Interviewer: How does the starting antibody Fv sit on its target, the sulfurtransferase complex subunit TusC from Pontibacterium?

Target: MPDKKKVLIINRRAPYGRSNARDSLDVALTCGVFEMPISILFADDGVFQLIGNHQAGDIGQKNLSANLAALPMYDIDQLFVCTESLNTHGLTFDSLEHSATQLDQTAIQQLIQDHDVVLTF

Starting design: VH: EVQLVESGGGLVKPGGSLRLSCAASGFDISLFIIHWVRQAPGKGLEWVSSIFEILDRIYYADSVKGRFTISRDNSGNSLFLQMNSLRVEDTAVYYCARLPVRRRSGDDRTYLVNWGQGTLVTVSS VL: QSVLTQTPSASGTPGQRVTISCSGSRSIIGDNYMYWFQQFPGAAPQLLIYRDNNRLSGVPARFSGSKSDTSASLAISGLRSEDEAHYYCAARVGSGLSEVFGGGTKVTVL

Backbone model:
Amino acid sequence: MPDKKKVLIINRRAPYGRSNARDSLDVALTCGVFEMPISILFADDGVFQLIGNHQAGDIGQKNLSANLAALPMYDIDQLFVCTESLNTHGLTFDSLEHSATQLDQTAIQQLIQDHDVVLTF
Amino acid sequence: EVQLVESGGGLVKPGGSLRLSCAASGFDISLFIIHWVRQAPGKGLEWVSSIFEILDRIYYADSVKGRFTISRDNSGNSLFLQMNSLRVEDTAVYYCARLPVRRRSGDDRTYLVNWGQGTLVTVSS
Amino acid sequence: QSVLTQTPSASGTPGQRVTISCSGSRSIIGDNYMYWFQQFPGAAPQLLIYRDNNRLSGVPARFSGSKSDTSASLAISGLRSEDEAHYYCAARVGSGLSEVFGGGTKVTVL
């Protein structure tokens, strides 16, 4: 079996007001179904996707928090969060509802270099 | 305990309809791809349909498109397969299944896979 | 016709090696992970091999899988009477979530 391309998704948008978070989740789960290696980095306003209390009615979408909980079921457990983005928004790592590994800017650069395809949402 | 249980099979004349049910226990059916797979008597396995509720994706085999419809039980952990315009060649045991979903854990890379026991649909005059 | 073609039957005596073949296009076999299911009479299929050549936990070591771009194989070394069953190759294919199964191979233990 030839090695599959390694995919990195970078989520930069909050989970409300736009469909970016749902579109990113669609790509991630589809990659997982086809067993493509995938990592997800949450940066900028995207860090809010890792905070609880998303309500489907409030964002006009399916329950994003419940859907993010499905990622480990599809072997998508390489989740990363930008430390600078957390600090900028006054969020603590302990406030996140989902497991992620904090990365500084140097580690983010290395993460990007380690992947064959990078998609930004 | 993880289980999938099919029901609703029976004898029906060509052109008739049946609705099959697939009830799940031990896991949230909405988080996984669930398949309908059928097996005619003495024959092999044939994929019929799939649903991935998280992504609002439903797929059908060409042989059943336009005649079969998957839907979700709004109040339960179940799926339905509505079968219309049934033909003799639709005669089969119908399984619902959670087919392999990769899960990495330690040294044991166990795939999640579950099949129901099946429900027989017989289409004959 | 199934797009995955299996030999319809195979047989051997206890202790022998039996090989089951599954043929198809590169776009199905070469480009996708192959799975093997075992089905006993009156029962639902059970997963045996995943990702071409990995045994599911609890599957005896005498079962092994392999593949090339257009063929996949399941081998049973040291055949036992309890291995008498139907065996199916399968792949997840297409842009959607569809599955393709081979036509099945009946293994008979003589």
């Amino acid at each position: 079996m030839p090695d599959k391309k390694k995919v990195l998704i970078i989520n930069r948008r909050a989970p409300y007001g736009r469909s970016n978070a749902r579109d990113s989740l669609d790509v991630a789960l589809t990659c997982g179904v086809f067993e493509m290696p995938i990592s997800i980095l949450f940066a900028d306003d995207g860090v809010f996707q890792l905070i609880g209390n998303h309500q489907a009615g409030d964002i006009g979408q399916k329950n994003l928090s419940a859907n993010l909980a499905a990622l480990p079921m599809y072997d998508i457990d390489q989740l990363f969060v930008c430390t600078e983005s957390l600090n900028t928004h006054g969020l603590t790592f302990d406030s996140l509802e989902h497991s992620a590994t904090q990365l500084d800017q140097t580690a983010i650069q290395q993460l990007i270099q380690d992947h064959d395809v990078v998609l930004t949402f | 305990e993880v289980q999938l249980v099919e029901s609703g099979g029976g004898l029906v004349k060509p052109g008739g309809s049946l609705r099959l049910s697939c009830a799940a226990s031990g896991f949230d059916i909405s988080l996984f791809i669930i398949h309908w797979v059928r097996q005619a008597p003495g024959k092999g396995l044939e994929w019929v349909s799939s649903i991935f509720e998280i992504l609002d994706r439903i797929y059908y085999a060409d042989s059943v498109k336009g005649r079969f419809t998957i839907s979700r039980d709004n109040s339960g952990n179940s799926l339905f397969l509505q079968m219309n315009s049934l033909r003799v060649e639709d005669t089969a045991v119908y399984y619902c299944a959670r087919l392999p979903v990769r899960r990495r854990s330690g040294d044991d890379r166990t795939y999640l896979v579950n099949w129901g026991q099946g429900t027989l649909v017989t289409v004959s005059s | 016709q199934s797009v995955l073609t299996q030999t319809p039957s195979a047989s051997g005596t206890p202790g022998q090696r039996v090989t089951i073949s599954c043929s198809g296009s590169r776009s199905i076999i070469g480009d996708n992970y192959m799975y093997w299911f075992q089905q006993f009479p009156g029962a639902a299929p059970q997963l045996l091999i995943y990702r071409d050549n990995n045994r599911l936990s609890g599957v005896p070591a005498r079962f092994s899988g392999s593949k090339s771009d257009t063929s996949a194989s399941l081998a049973i070394s040291g055949l036992r009477s309890e291995d008498e069953a139907h065996y199916y190759c399968a792949a997840r294919v297409g842009s959607g979530l569809s599955e393709v199964f081979g036509g099945g191979t009946k293994v008979t233990v003589l």

Designer: It covers a largely helical patch. The structures are models, and every effect on binding is computed, not measured. Numbering runs sequentially along each chain. Hydrophobic heavy-chain residues lie against target Leu29, Val33, Met73 and Tyr74, while arginines from the two antibody chains pair with target Asp26, Glu35, Asp75 and Asp77.

Interviewer: What does heavy-chain F52W do?

Designer: This variant is predicted to bind more tightly and becomes the baseline. Tryptophan keeps phenylalanine's contacts with target Leu29 and Tyr74, reaches Val33 and adds a hydrogen bond to Tyr74. The larger ring probably covers this hydrophobic surface better.

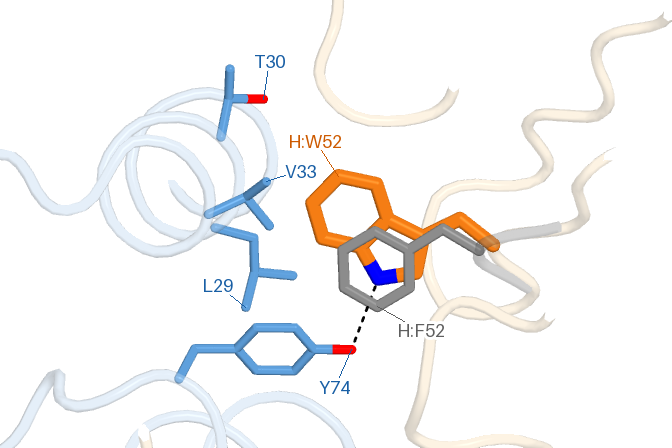
Heavy-chain F52W, with the old side chain gray, the new one orange, and target Leu29, Thr30, Val33 and Tyr74 blue. The close-ups each come from a single predicted structure, whose polar contacts are dashed; the text goes by what most predictions agree on, which may be fewer bonds.

Interviewer: And heavy-chain L55P and Y111I with light-chain N32S?

Designer: Predicted binding is far weaker, so the baseline stays. Heavy-chain Leu55 touches target Asp26 and Leu29, heavy-chain Tyr111 hydrogen-bonds to target Glu35, and light-chain Asn32 grazes target Phe34. Proline may distort the loop, and isoleucine lacks tyrosine's hydroxyl, but the variant cannot be placed reliably.

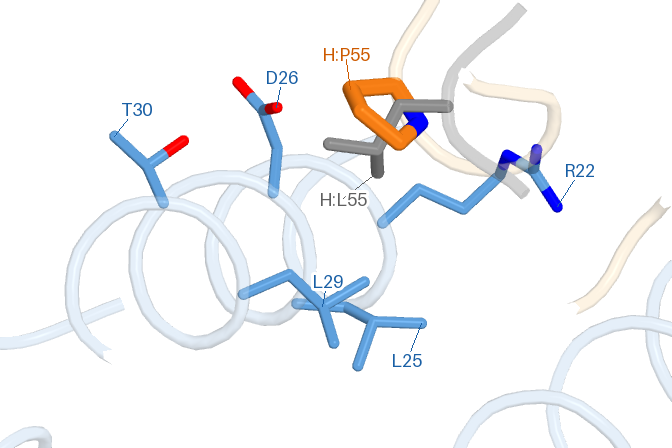
Heavy-chain L55P near target Arg22, Asp26 and Leu29.

Interviewer: What about heavy-chain R103L and R109N with light-chain Y33R?

Designer: That variant is predicted to bind much more weakly and is dropped. In the baseline, these arginines meet target Met73 and Asp75 respectively, and the tyrosine lies against target Lys4 and Glu35. Losing the Asp75 salt bridge may contribute, though there is no dependable structure to check.

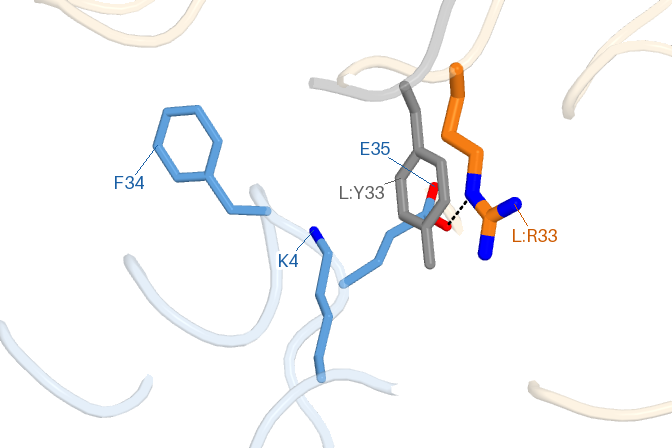
Light-chain Y33R near target Lys4, Phe34 and Glu35.

Interviewer: How does heavy-chain W52L fare with light-chain R92F and G96I?

Designer: Far weaker binding is predicted, with no clear placement, so none is kept. Leucine probably covers less than tryptophan. Light-chain Arg92 rests on target Val33 and light-chain Gly96 brushes it, so their replacements could also disturb that area.

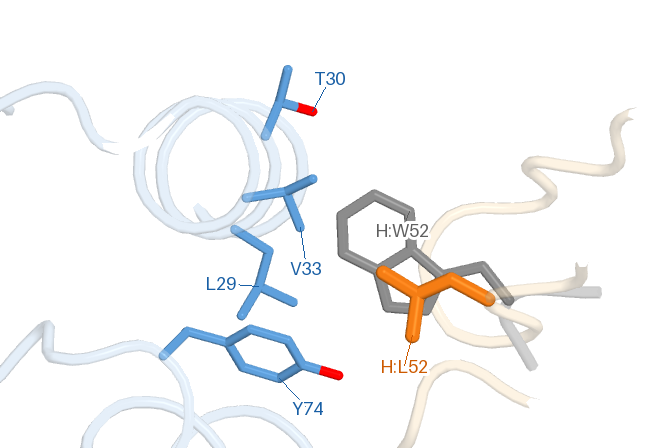
Heavy-chain W52L near target Leu29, Val33 and Tyr74.

Interviewer: And heavy-chain F32I with light-chain Y33I and D52Y?

Designer: This combination is predicted to bind more tightly and becomes the baseline. Heavy-chain Ile32 keeps the contact with target Met73 and adds Tyr74. Light-chain Ile33 trades target Lys4 for Phe34 while staying against Glu35, and light-chain Tyr52 makes no lasting contact. Better hydrophobic packing may outweigh the loss of heavy-chain Trp52's hydrogen bond, but no substitution can be credited alone.

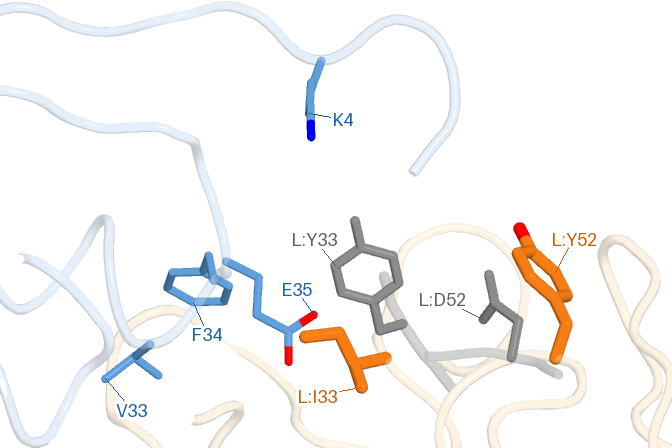
Light-chain Y33I and D52Y with target Lys4, Phe34 and Glu35.

Interviewer: What happens with heavy-chain L31D, I32F and W52L?

Designer: The variant is predicted to bind far more weakly and is set aside. The original residues together cover target Leu29, Val33, Ala69, Ala70, Met73 and Tyr74. No convincing complex emerges, perhaps because a charge enters this nonpolar patch while its packing is reshaped.

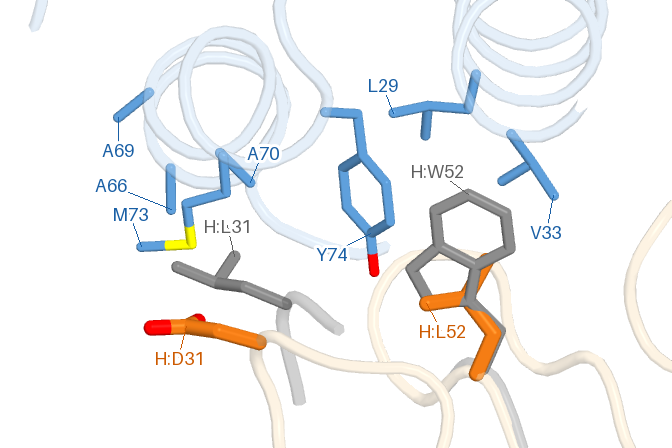
Heavy-chain L31D and W52L with target Leu29, Ala70, Met73 and Tyr74.

Interviewer: And heavy-chain R57Q alone?

Designer: Modelled binding is much weaker, so the baseline holds. Arginine forms a salt bridge with target Asp26 and a hydrogen bond with Thr30. With neutral glutamine the antibody finds no reliable position, suggesting that the charge matters.

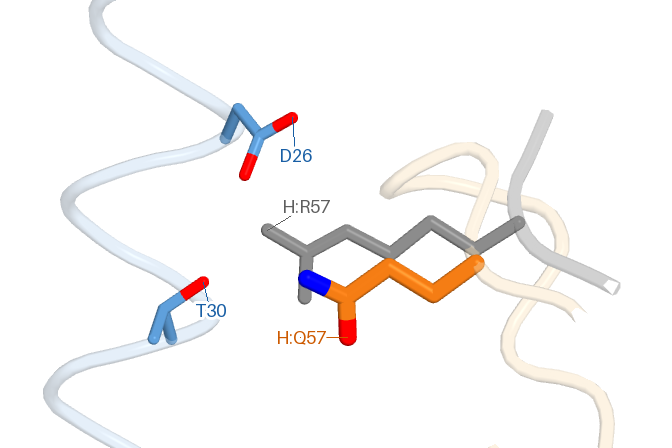
Heavy-chain R57Q laid onto the earlier pose, with target Asp26 and Thr30.

Interviewer: What about heavy-chain I33D and R57K?

Designer: This variant is predicted to bind more tightly, and both substitutions join the baseline. Lysine keeps the salt bridge to target Asp26 but loses the Thr30 hydrogen bond, again pointing to charge. Aspartate retains isoleucine's packing and backbone hydrogen bond with target Tyr74 and adds a side-chain hydrogen bond to it. Either change could supply the gain.

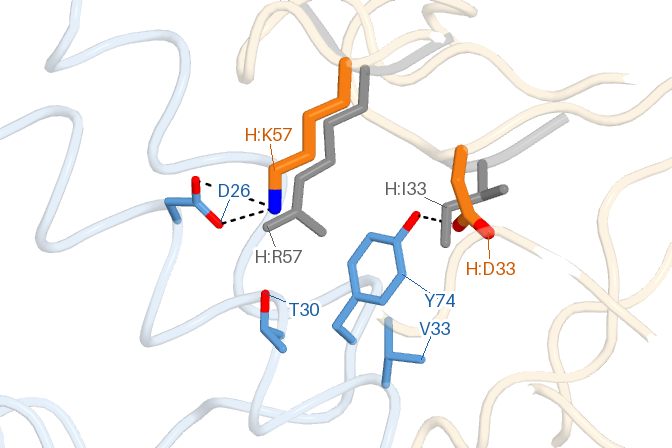
Heavy-chain I33D and R57K with target Asp26, Thr30 and Tyr74.

Interviewer: And heavy-chain I32M with light-chain R51H and R92F?

Designer: Binding is expected to be far weaker, so these are discarded. The antibody shifts, and the positions lose their respective contacts with target Met73 and Tyr74, with Glu35, and with Val33. Which substitution drives the shift is unclear.

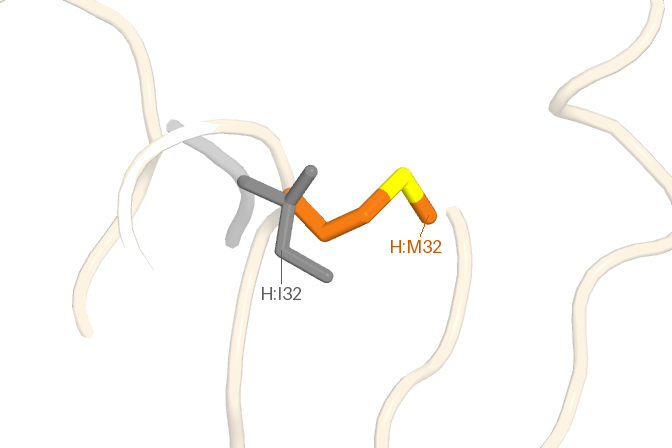
Heavy-chain I32M, with the old binder laid onto the new pose and no target residue close enough to draw.

Interviewer: What does light-chain M34L do?

Designer: Predicted binding is about the same, and methionine stays. Neither side chain steadily touches the target. Elsewhere, target Glu35 exchanges a hydrogen bond with light-chain Tyr50 for one with heavy-chain Tyr111.

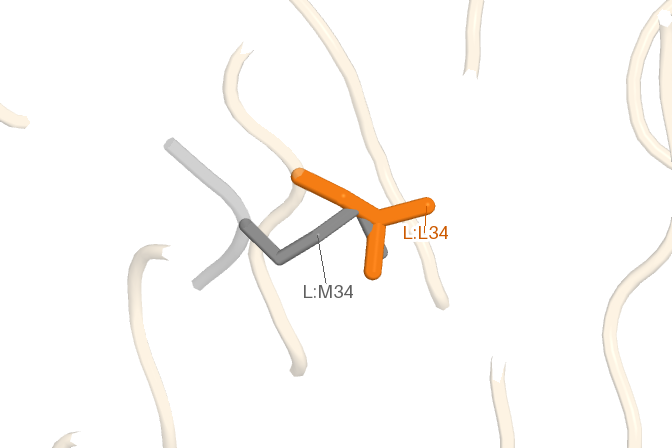
Light-chain M34L, with no target residue close enough to draw.

Interviewer: And heavy-chain L55F and V101I with light-chain Y50F?

Designer: The variant is predicted to bind much more weakly and is not kept. Heavy-chain Leu55 fits against target Leu25, Asp26 and Leu29, and heavy-chain Val101 against target Tyr74, so larger residues may crowd them. Light-chain Y50F removes the hydroxyl available to target Glu35. Without a trustworthy structure, these explanations remain tentative.

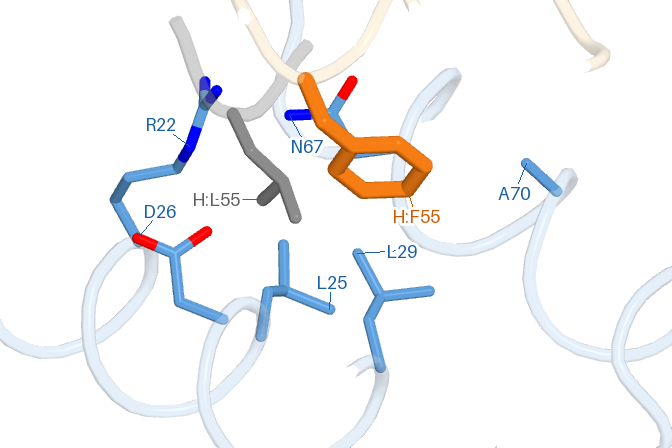
Heavy-chain L55F near target Leu25, Asp26 and Leu29.

Interviewer: How about light-chain S98A?

Designer: It leaves predicted binding essentially unchanged, and the baseline stands. Neither residue has a persistent target contact, so the hydroxyl probably contributes little.

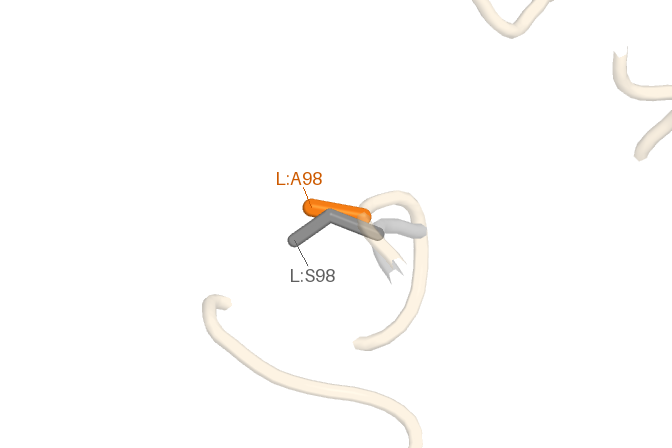
Light-chain S98A, with no target residue within drawing range.

Interviewer: And heavy-chain I32F with light-chain R92L?

Designer: Far weaker binding is predicted, with no settled arrangement, so neither is adopted. The isoleucine touches target Met73 and Tyr74, and the arginine target Val33. Earlier baselines accommodate this phenylalanine, which casts suspicion on light-chain R92L, although the surroundings have since changed.

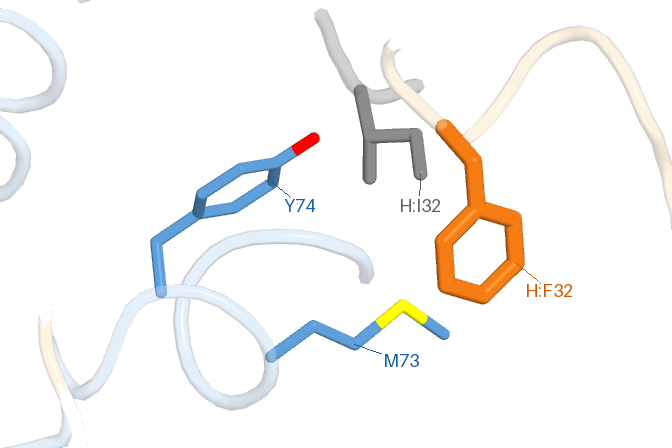
Heavy-chain I32F near target Met73 and Tyr74.

Interviewer: What does heavy-chain I32H do?

Designer: This variant is predicted to bind more weakly, so isoleucine stays. Histidine still touches target Met73 but loses Tyr74, and neighbouring heavy-chain Leu31 loses target Ala69 and Met73. A polar ring seems less suited to this hydrophobic spot.

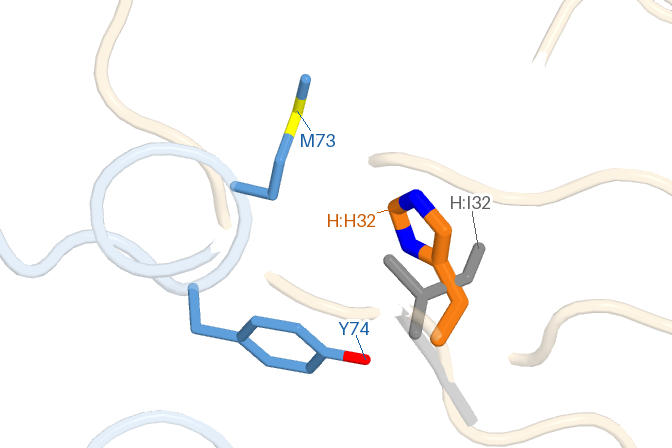
Heavy-chain I32H near target Met73 and Tyr74.

Interviewer: And heavy-chain I32L?

Designer: It is predicted to bind about as tightly as the baseline, which is retained. Leucine touches target Met73 and Tyr74 as isoleucine does, suggesting that either branched aliphatic shape fits.

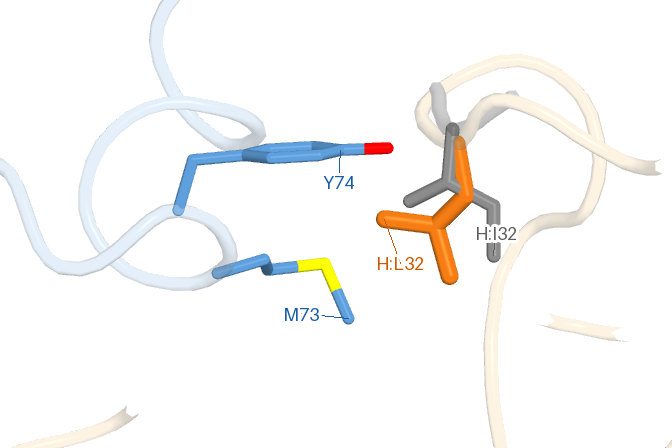
Heavy-chain I32L near target Met73 and Tyr74.

Interviewer: What about light-chain R51N?

Designer: Computed binding hardly changes, and arginine stays. Its salt bridge and packing with target Glu35 give way to a glancing contact, so the contacts do not explain the tie.

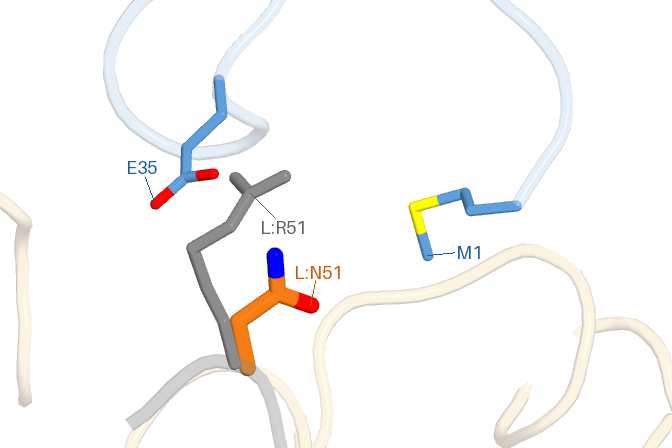
Light-chain R51N near target Met1 and Glu35.

Interviewer: Which design is best overall?

Designer: The one carrying heavy-chain F32I, I33D, F52W and R57K with light-chain Y33I and D52Y. It is predicted to bind far more tightly than the start, with moderate confidence in the modelled interface.

Final design: VH: EVQLVESGGGLVKPGGSLRLSCAASGFDISLIDIHWVRQAPGKGLEWVSSIWEILDKIYYADSVKGRFTISRDNSGNSLFLQMNSLRVEDTAVYYCARLPVRRRSGDDRTYLVNWGQGTLVTVSS VL: QSVLTQTPSASGTPGQRVTISCSGSRSIIGDNIMYWFQQFPGAAPQLLIYRYNNRLSGVPARFSGSKSDTSASLAISGLRSEDEAHYYCAARVGSGLSEVFGGGTKVTVL

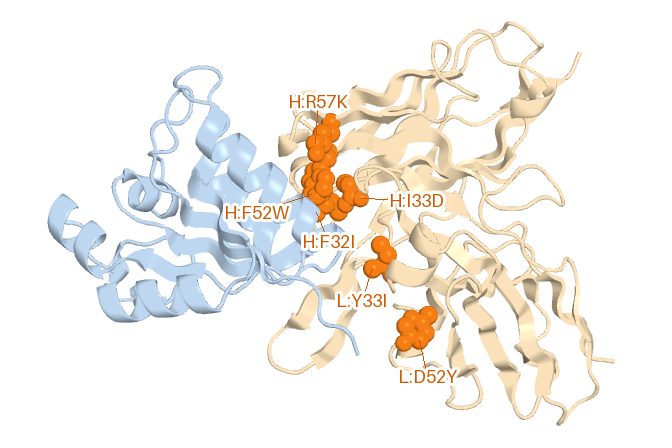
The whole final complex, with the target pale blue, the binder pale orange and side chains that differ from the start as orange spheres.

Interviewer: So what does this target want from a binder?

Designer: The predictions favor hydrophobic cover over target Leu29, Val33, Met73 and Tyr74, with positive charge facing Asp26. The clearest preferences are heavy-chain ones: tryptophan at 52, isoleucine or leucine at 32, and lysine or arginine at 57. Heavy-chain Asp33, hydrogen-bonded to target Tyr74, and light-chain Ile33 have support only in combinations. Heavy-chain Arg102 and Arg104 meet the acidic patch at target Asp75 and Asp77, whereas the salt bridge from light-chain Arg51 appears dispensable.

The predictions disfavor glutamine at heavy-chain 57 and histidine at heavy-chain 32. They also suggest caution in replacing heavy-chain Leu31 or Leu55, or light-chain Arg92, though that evidence comes entirely from combined substitutions.